# Reading a nanobody interface on a PepSY domain-containing protein

Target, from the PepSY domain-containing protein of a Candidatus Woesearchaeota archaeon: MKNSIKESYEKLLASKEFKHKGFLCGAFLICDIEDINNTEWQIDFYNTESDTITTYLVSKKIEITDNSKILKKEDVKIEKLNINEIKTSFEDIKNKIENILNKYKETAAKITVILQKQKIPMWNIIYITKKFNILNIKINAENGEVIEEKTVPLVSFERGGVKN

Starting nanobody (VHH): EVQLVESGGGLVQAGGSLRLSCVASGINLRYSVIAWYRQPPGNERDWVATILIKYTFYADSVKGRFTVSRDNAKNTLYLQMNSLEPEDTATYYCWDYENDIWGQGTLVTVSS

Backbone model:
């Protein structure tokens, strides 16, 4: 990626394409690992008037890549993400997640990076590995602490505990 | 509380089509990793497909015939199954990776 999420968010807010009432609810990037430095952030904005999430691809141009209604229920919450709570950038955690990948003796093929509020602002990193595993790493975006590491096979099922 | 409820299974002739639904409650599907699995009679569960945001992944045996999609307005995941074969006969489950929650399953029977 060429810009931080904060830079991309500020560029979006300054653009003519951005005319929404509502709030930032997430941001993400997904690509082949080789493309990460050339992949732009997509920013999710919840529109309170229409109950939609609009996704903006923030590159040289601002593009809307998705605009879909969401289910409005008490147990399905869209939390506001306050950009100022993000004290740890993706660049700050990059070495940490690479070290975790190496700890599992895995090589990344694809990466998904999600920033969202789930009680805390959280980096949710999802690697798809060349051995066809999912490696999921969750990091507190306020302090950079790893909350969770978890791996499962993508292409074959191991029983995930006693629930079958 | 997270729940997943599958529906749409039934009897269909080989070559036919069927669409399965997985209705979620207690989670927002937009950022979730959700997968379809199937359990043929007397066999273990096999992975079918996974959706992650906008990206979909498929087992080789269903690639080109099955399509996963999501309707965020209904918090529902779909599995569109085309060109069904008798080997596709199974109970189909959706699975939430994050919470390790399975649905109850929906039976698909493909007759020759």
């Amino acid at each position: 990626m060429k810009n931080s999420i904060k830079e991309s968010y500020e560029k979006l807010l300054a653009s003519k394409e951005f005319k929404h009432k509502g709030f930032l609810c997430g941001a993400f990037l997904i690509c082949d690992i080789e493309d990460i430095n050339n992949t732009e952030w997509q920013i999710d904005f919840y529109n309170t008037e229409s109950d939609t999430i609009t996704t903006y691809l923030v590159s040289k141009k601002i593009e809307i890549t998705d605009n879909s209604k969401i289910l409005k229920k008490e147990d399905v919450k869209i939390e506001k993400l306050n950009i100022n709570e993000i004290k740890t950038s993706f660049e700050d955690i990059k070495n940490k997640i690479e070290n975790i990948l190496n700890k599992y003796k895995e090589t990344a093929a694809k990466i998904t990076v999600i920033l969202q509020k789930q009680k805390i602002p959280m980096w949710n990193i999802i690697y798809i590995t060349k051995k066809f595993n999912i490696l999921n790493i969750k990091i507190n975006a306020e302090n950079g602490e790893v909350i969770e590491e978890k791996t499962v096979p993508l292409v074959s099922f191991e029983r995930g505990g006693v629930k079958n | 509380e997270v729940q997943l409820v599958e529906s749409g299974g039934g009897l269909v002739q080989a070559g036919g089509s069927l669409r399965l639904s997985c209705v979620a409650s207690g989670i927002n599907l937009r950022y979730s990793v959700i997968a379809w699995y199937r359990q043929p009679p007397g066999n273990e569960r096999d992975w079918v497909a996974t959706i992650l945001i906008k990206y979909t992944f498929y087992a080789d045996s269903v690639k080109g015939r099955f399509t996963v999609s999501r309707d965020n307005a209904k918090n529902t995941l779909y599995l569109q199954m085309n060109s069904l074969e008798p080997e596709d006969t199974a109970t189909y489950y959706c699975w939430d990776y994050e919470n390790d929650i399975w649905g109850q399953g929906t039976l698909v029977t493909v007759s020759s």

The site lay mostly on the target's strands. Its hydrophobic middle included F28, I30, I114, I126, I128 and I134, with acidic D44 and D66 toward one side and basic K138 and K150 toward another. Target loops around L71 and L154 met the nanobody framework.

Numbering runs sequentially along each chain, without an antibody scheme. All structures and binding effects described here were predicted rather than measured. Each trial was built on, and compared with, the best design so far, called the incumbent.

## CDR1 and CDR2 along the target's strands

Trial 1 substituted R to N at position 30, in CDR1, and predicted affinity was essentially unchanged. The arginine had formed salt bridges with target D44 and D66, hydrogen-bonded to target T55 and rested against target I53. Asparagine only grazed the area. Those salt bridges may have been worth little, as often happens when charges must shed water to pair up.

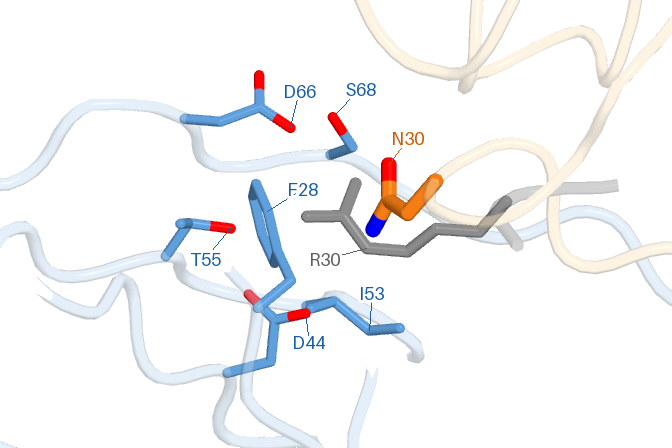
R to N at position 30 near target D44, T55 and D66, with the old side chain gray, the new one orange and target residues blue. In every panel, a dashed line is a polar contact in that particular model; a bond that most other predictions lack is treated as absent in the text.

Trial 2 combined N to E at position 28 with L to Y at position 52, and was predicted to impair binding. Glutamate gave up the asparagine's contact with target V76. In CDR2, tyrosine kept target T112 but traded I126 for I30 and I128. Backbone hydrogen bonds from binder G26 to target D75 and from binder N72 to target L71 also disappeared. Either substitution could have been responsible.

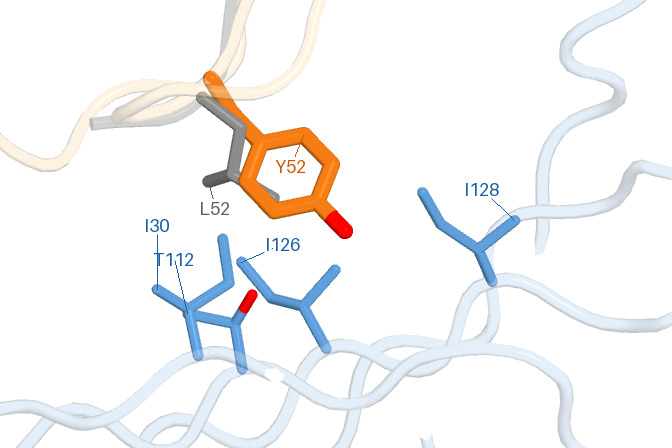
L to Y at position 52, with target I30, T112, I126 and I128.

Trial 3, R to T at position 30, was computed to be about neutral, so the starting design remained the incumbent. Threonine merely brushed target I53. Once again, the arginine's polar network appeared dispensable.

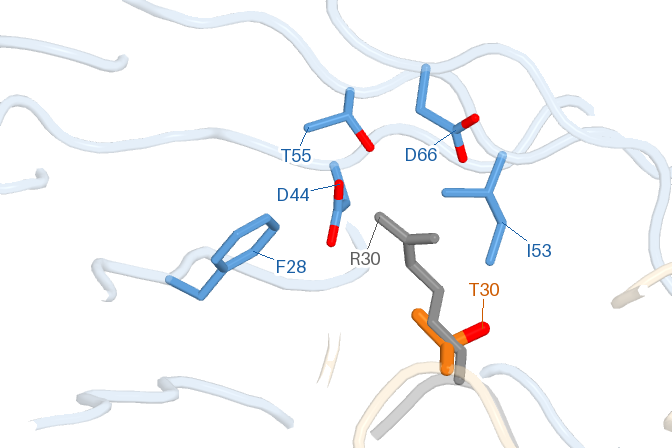
R to T at position 30, with target D44, I53, T55 and D66.

Trial 4 paired I to R at position 53 with Y to W at position 55, and predicted binding hardly moved. Arginine stayed against target F28 and exchanged I114 for I30, plausibly using its aliphatic stem. Tryptophan kept target I30 and also reached C31, K110 and I128, while binder L52 lost target I126. Wider coverage at position 55 brought no net gain in this pairing, and neither substitution was kept.

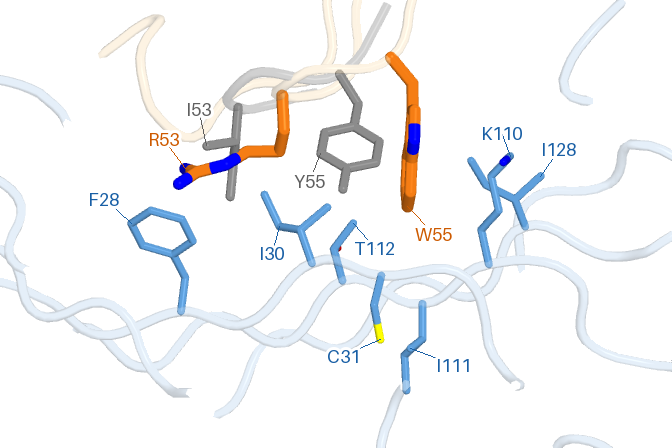
I to R at position 53 and Y to W at position 55, with target F28, I30, C31, K110 and I128.

## CDR3 and the region around target K150

Trial 5 made D to E at position 100, with no appreciable effect on predicted affinity. Aspartate had lacked a stable partner, whereas the longer glutamate formed a salt bridge with target K150. The cost of ordering flexible, solvated side chains may have cancelled the attraction. The incumbent stood.

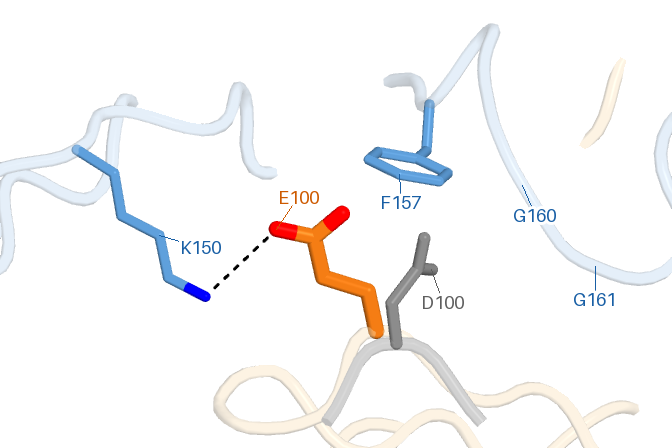
D to E at position 100, with target K150 and F157.

Trial 6 introduced I to L at position 53 and Y to T at position 97, which together were predicted to improve binding. Leucine, in CDR2, retained target F28 and I114 and added I30. Threonine kept the backbone hydrogen bond to target K150 but shed the tyrosine's packing against I134, N136, K150 and V152.

Elsewhere, binder N28 gained a hydrogen bond to the backbone of target V76 and binder V33 met target I126, although binder E98 lost its salt bridge with target K138. The nanobody may have settled more comfortably overall, but the credit could not be divided between the substitutions. Both entered the incumbent.

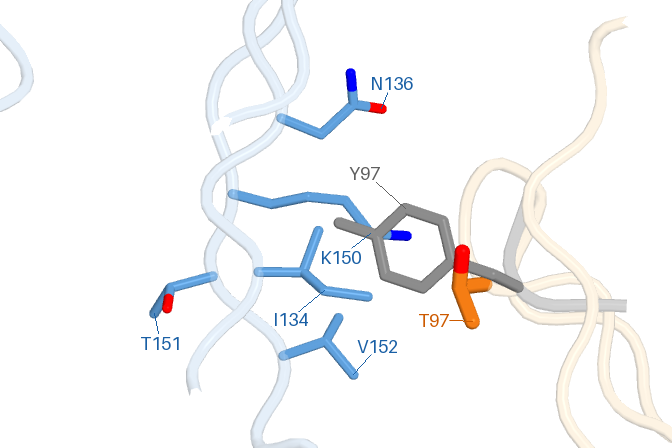
Y to T at position 97, with target I134, N136, K150 and V152.

Trial 7 tried Y to K at position 55 with T to Q at position 97, and computed binding stayed level. Lysine touched target I30, as tyrosine had. Glutamine added a hydrogen bond to target N136, and binder E98 swapped target N124 for Q118 and K138. The extra polar contacts yielded no net advantage, and the pair was dropped.

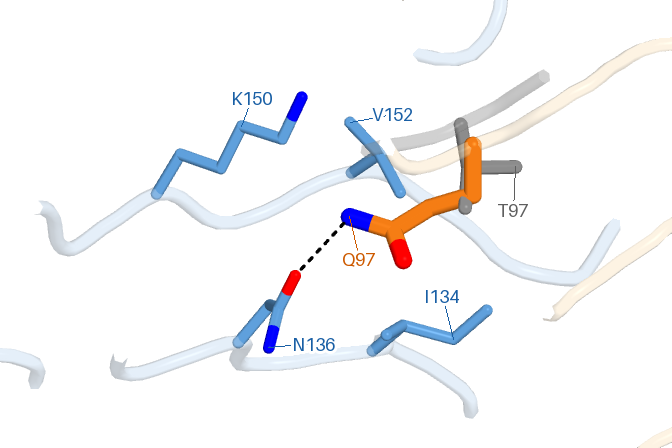
T to Q at position 97, with target N136 and K150.

In trial 8, T to N at position 97, predicted affinity fell. Asparagine also bonded to target N136 and preserved the backbone bond to K150, so the local contacts did not explain the result. The cost may have arisen farther away, where binder G26 and N28 lost their hydrogen bonds to target D75 and V76.

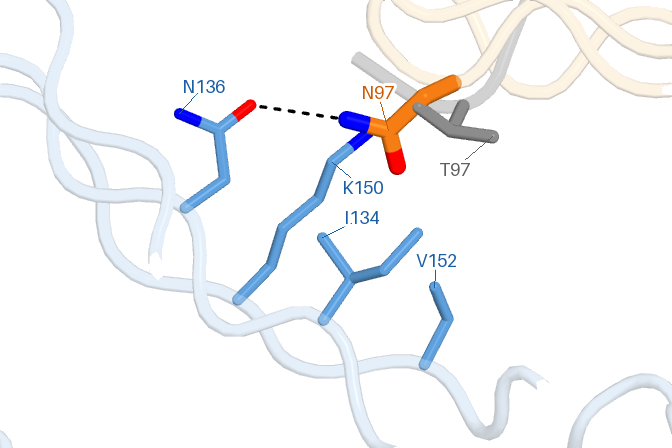
T to N at position 97, with target I134, N136, K150 and V152.

## The hydrophobic middle and its border at target D44

Trial 9 combined T to F at position 50 with L to Y at position 52, and was computed to be strongly unfavorable. Position 50 moved from target L154 to I128, while position 52 kept target T112 but left I126 for I114. The nanobody changed its placement on the target, and CDR1 lost its hydrogen bonds to target D75 and V76. The added bulk in CDR2 may have been more than this surface could accommodate.

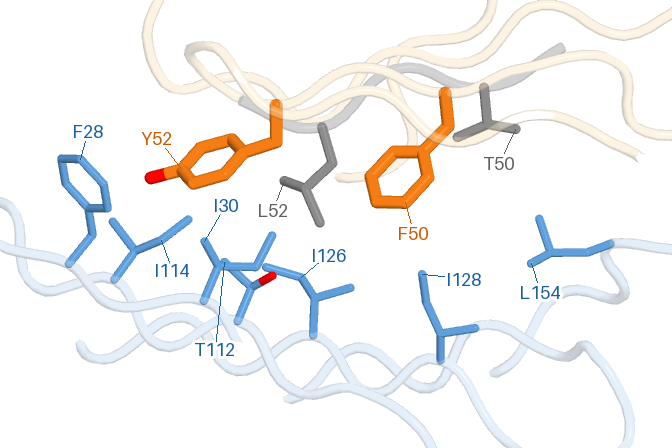
T to F at position 50 and L to Y at position 52, with target T112, I114, I126, I128 and L154.

Trial 10, I to M at position 27 plus Y to I at position 31, was predicted to diminish binding sharply. Binder Y31 had hydrogen-bonded to target D44 while lying against I114 and Q116; isoleucine retained only I114. Methionine lost the faint contacts that binder I27 had made with target D75 and V76, and the CDR1 hydrogen bonds to that loop went too. Removing the tyrosine was a plausible cause, though it was not tested alone.

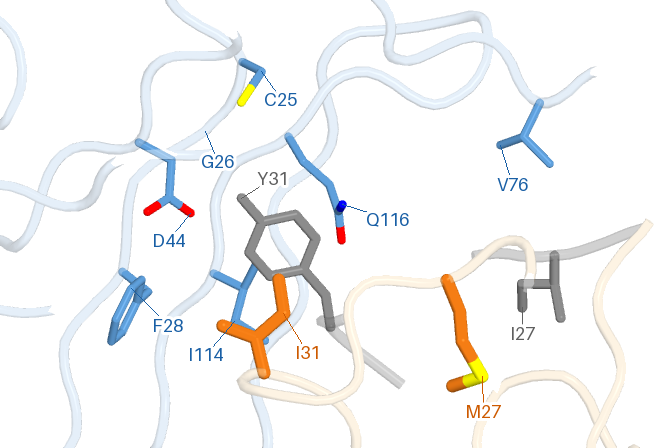
I to M at position 27 and Y to I at position 31, with target D44, V76, I114 and Q116.

Trial 11 made Y to K at position 31 and V to F at position 33, and predicted affinity fell. Lysine formed a salt bridge with target D44, bonded to the backbone of C25 and stayed against Q116, but lost I114. Phenylalanine kept target I126 and added I134. Charge pairing may have been a poor replacement for the tyrosine ring, or the larger residue at position 33 may have fitted badly.

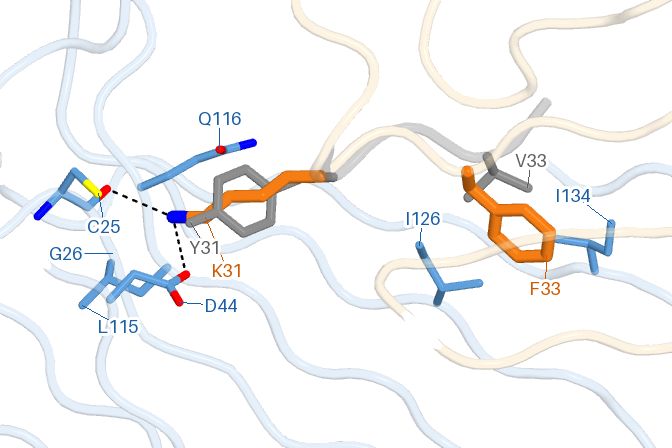
Y to K at position 31 and V to F at position 33, with target C25, D44, Q116, I126 and I134.

Trial 12 paired L to N at position 53 with N to S at position 99, and was predicted to impair binding severely. Asparagine at position 53 held on to target I30 but lost F28 and I114, and the nanobody was repositioned. Serine gave up only a glancing contact with target K150. The likelier problem was therefore a short polar amide facing a hydrophobic patch.

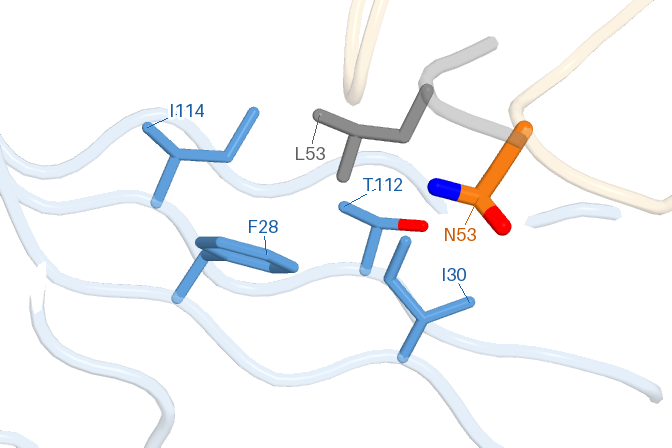
L to N at position 53, with target F28, I30 and I114.

Trial 13 made T to F at position 50 alone, and it was predicted to boost binding. Where threonine had touched target L154, the ring lay against I128 and I134, probably burying more of the hydrophobic strand surface. Binder R45 also gained a backbone hydrogen bond with target F157, although binder L53 lost target I30. F50 joined the incumbent.

This design differed from that of trial 9 only at position 52. The large predicted loss there thus traced to placing Y52 alongside F50, which had masked a useful substitution.

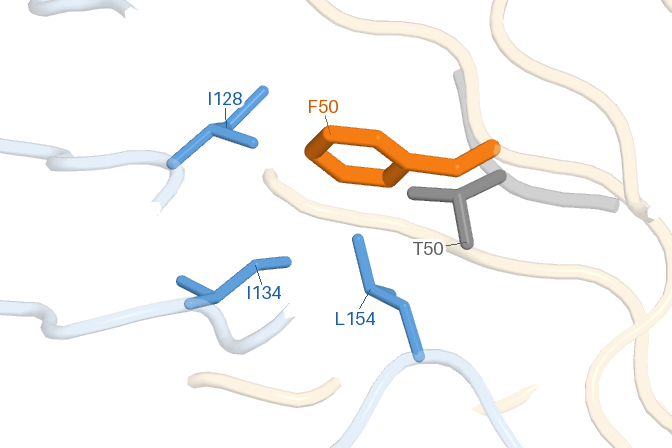
T to F at position 50, with target I128, I134 and L154.

## The acidic patch and the flanks of the site

Trial 14 combined Y to H at position 31 with K to D at position 54, and predicted affinity fell steeply. Histidine hydrogen-bonded to target Q116 but lost D44 and I114. Binder K54 had only skimmed target Q42, whereas aspartate put a negative charge near target D66. Lost packing and charge repulsion could both have contributed, along with the loss of CDR1's hydrogen bonds to target D75 and V76.

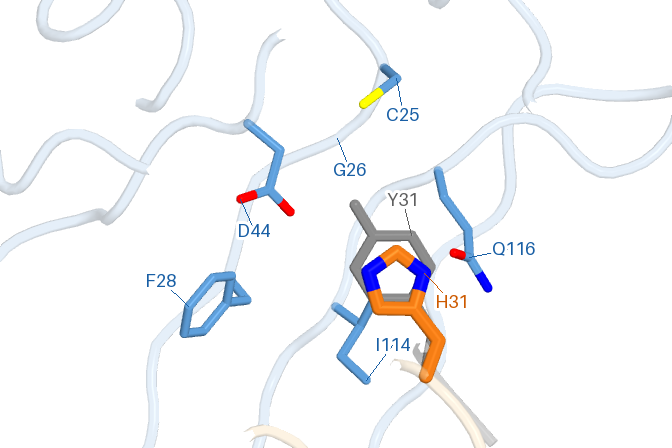
Y to H at position 31, with target D44, I114 and Q116.

Trial 15, R to Y at position 30 with F to L at position 57, was computed to be favorable. Tyrosine surrendered the salt bridges, kept contact with target I53 and a hydrogen bond to T55, and reached target I70. Leucine withdrew from target K110 and I128, which binder Y55 picked up, and binder K54 formed a salt bridge with target D66. Neighbors thus seemed to compensate for the vacated contacts. Both substitutions were carried forward, with their separate contributions unresolved.

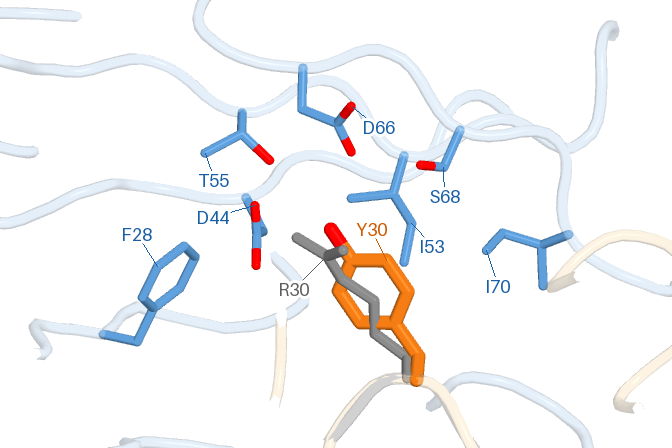
R to Y at position 30, with target D44, I53, T55, D66 and I70.

Trial 16 made Y to L at position 31 and E to D at position 98, and was predicted to diminish binding greatly. Leucine lay against target F28, I114 and Q116 but could not hydrogen-bond to D44. Binder Y30 took over that bond and abandoned target T55. Aspartate preserved the links to target N124 and K138, but the backbone bond at position 98 switched from target K150 to K138, and binder T97 lost target V152. Either rearrangement could have been costly.

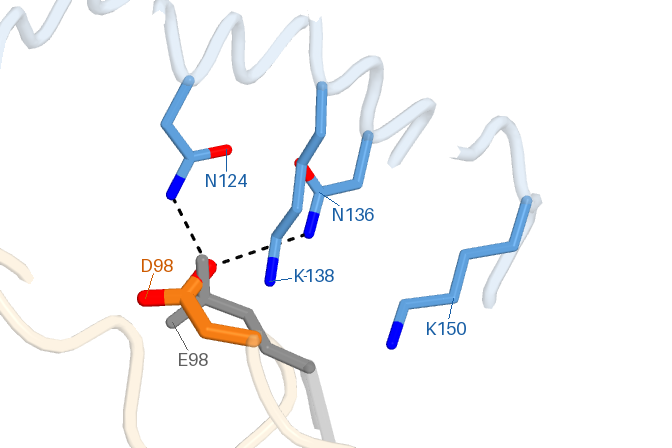
E to D at position 98, with target N124, K138 and K150.

## The interface as a whole

The best design came from trial 15, and its predicted binding was far better than that of the start. It carried R to Y at position 30, T to F at position 50, I to L at position 53, F to L at position 57 and Y to T at position 97.

Final nanobody: EVQLVESGGGLVQAGGSLRLSCVASGINLYYSVIAWYRQPPGNERDWVAFILLKYTLYADSVKGRFTVSRDNAKNTLYLQMNSLEPEDTATYYCWDTENDIWGQGTLVTVSS

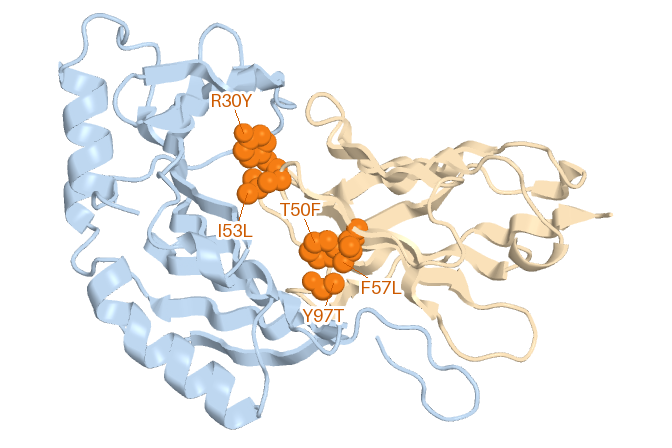
The final complex, with the target pale blue, the binder pale orange and side chains that differ from the start as orange spheres.

The predictions favored a binder that covered the target's strands with well-sized hydrophobic side chains. In CDR2, that meant phenylalanine at position 50 against target I128 and I134, leucine at 52 against target T112 and I126, and leucine at 53 against target F28 and I114. In CDR1, they favored tyrosine at 31, which combined ring packing with a hydrogen bond to target D44. Every design that replaced it fared worse, although each carried a second substitution.

Binder positions 30 and 55 were more permissive, with tyrosine serving at both. In CDR3, the preferred design used a small threonine at 97 and glutamate at 98, with their backbones bonded to target K150. Hydrogen bonds from binder G26 and N28 to the target's D75 and V76 loop also looked worth preserving, since they often vanished when predicted affinity fell.

The predictions argued against tyrosine at binder position 52 and asparagine at 97 and, less certainly, against a short polar residue at 53 or an acid at 54. They gave little reason to pursue salt bridges for their own sake.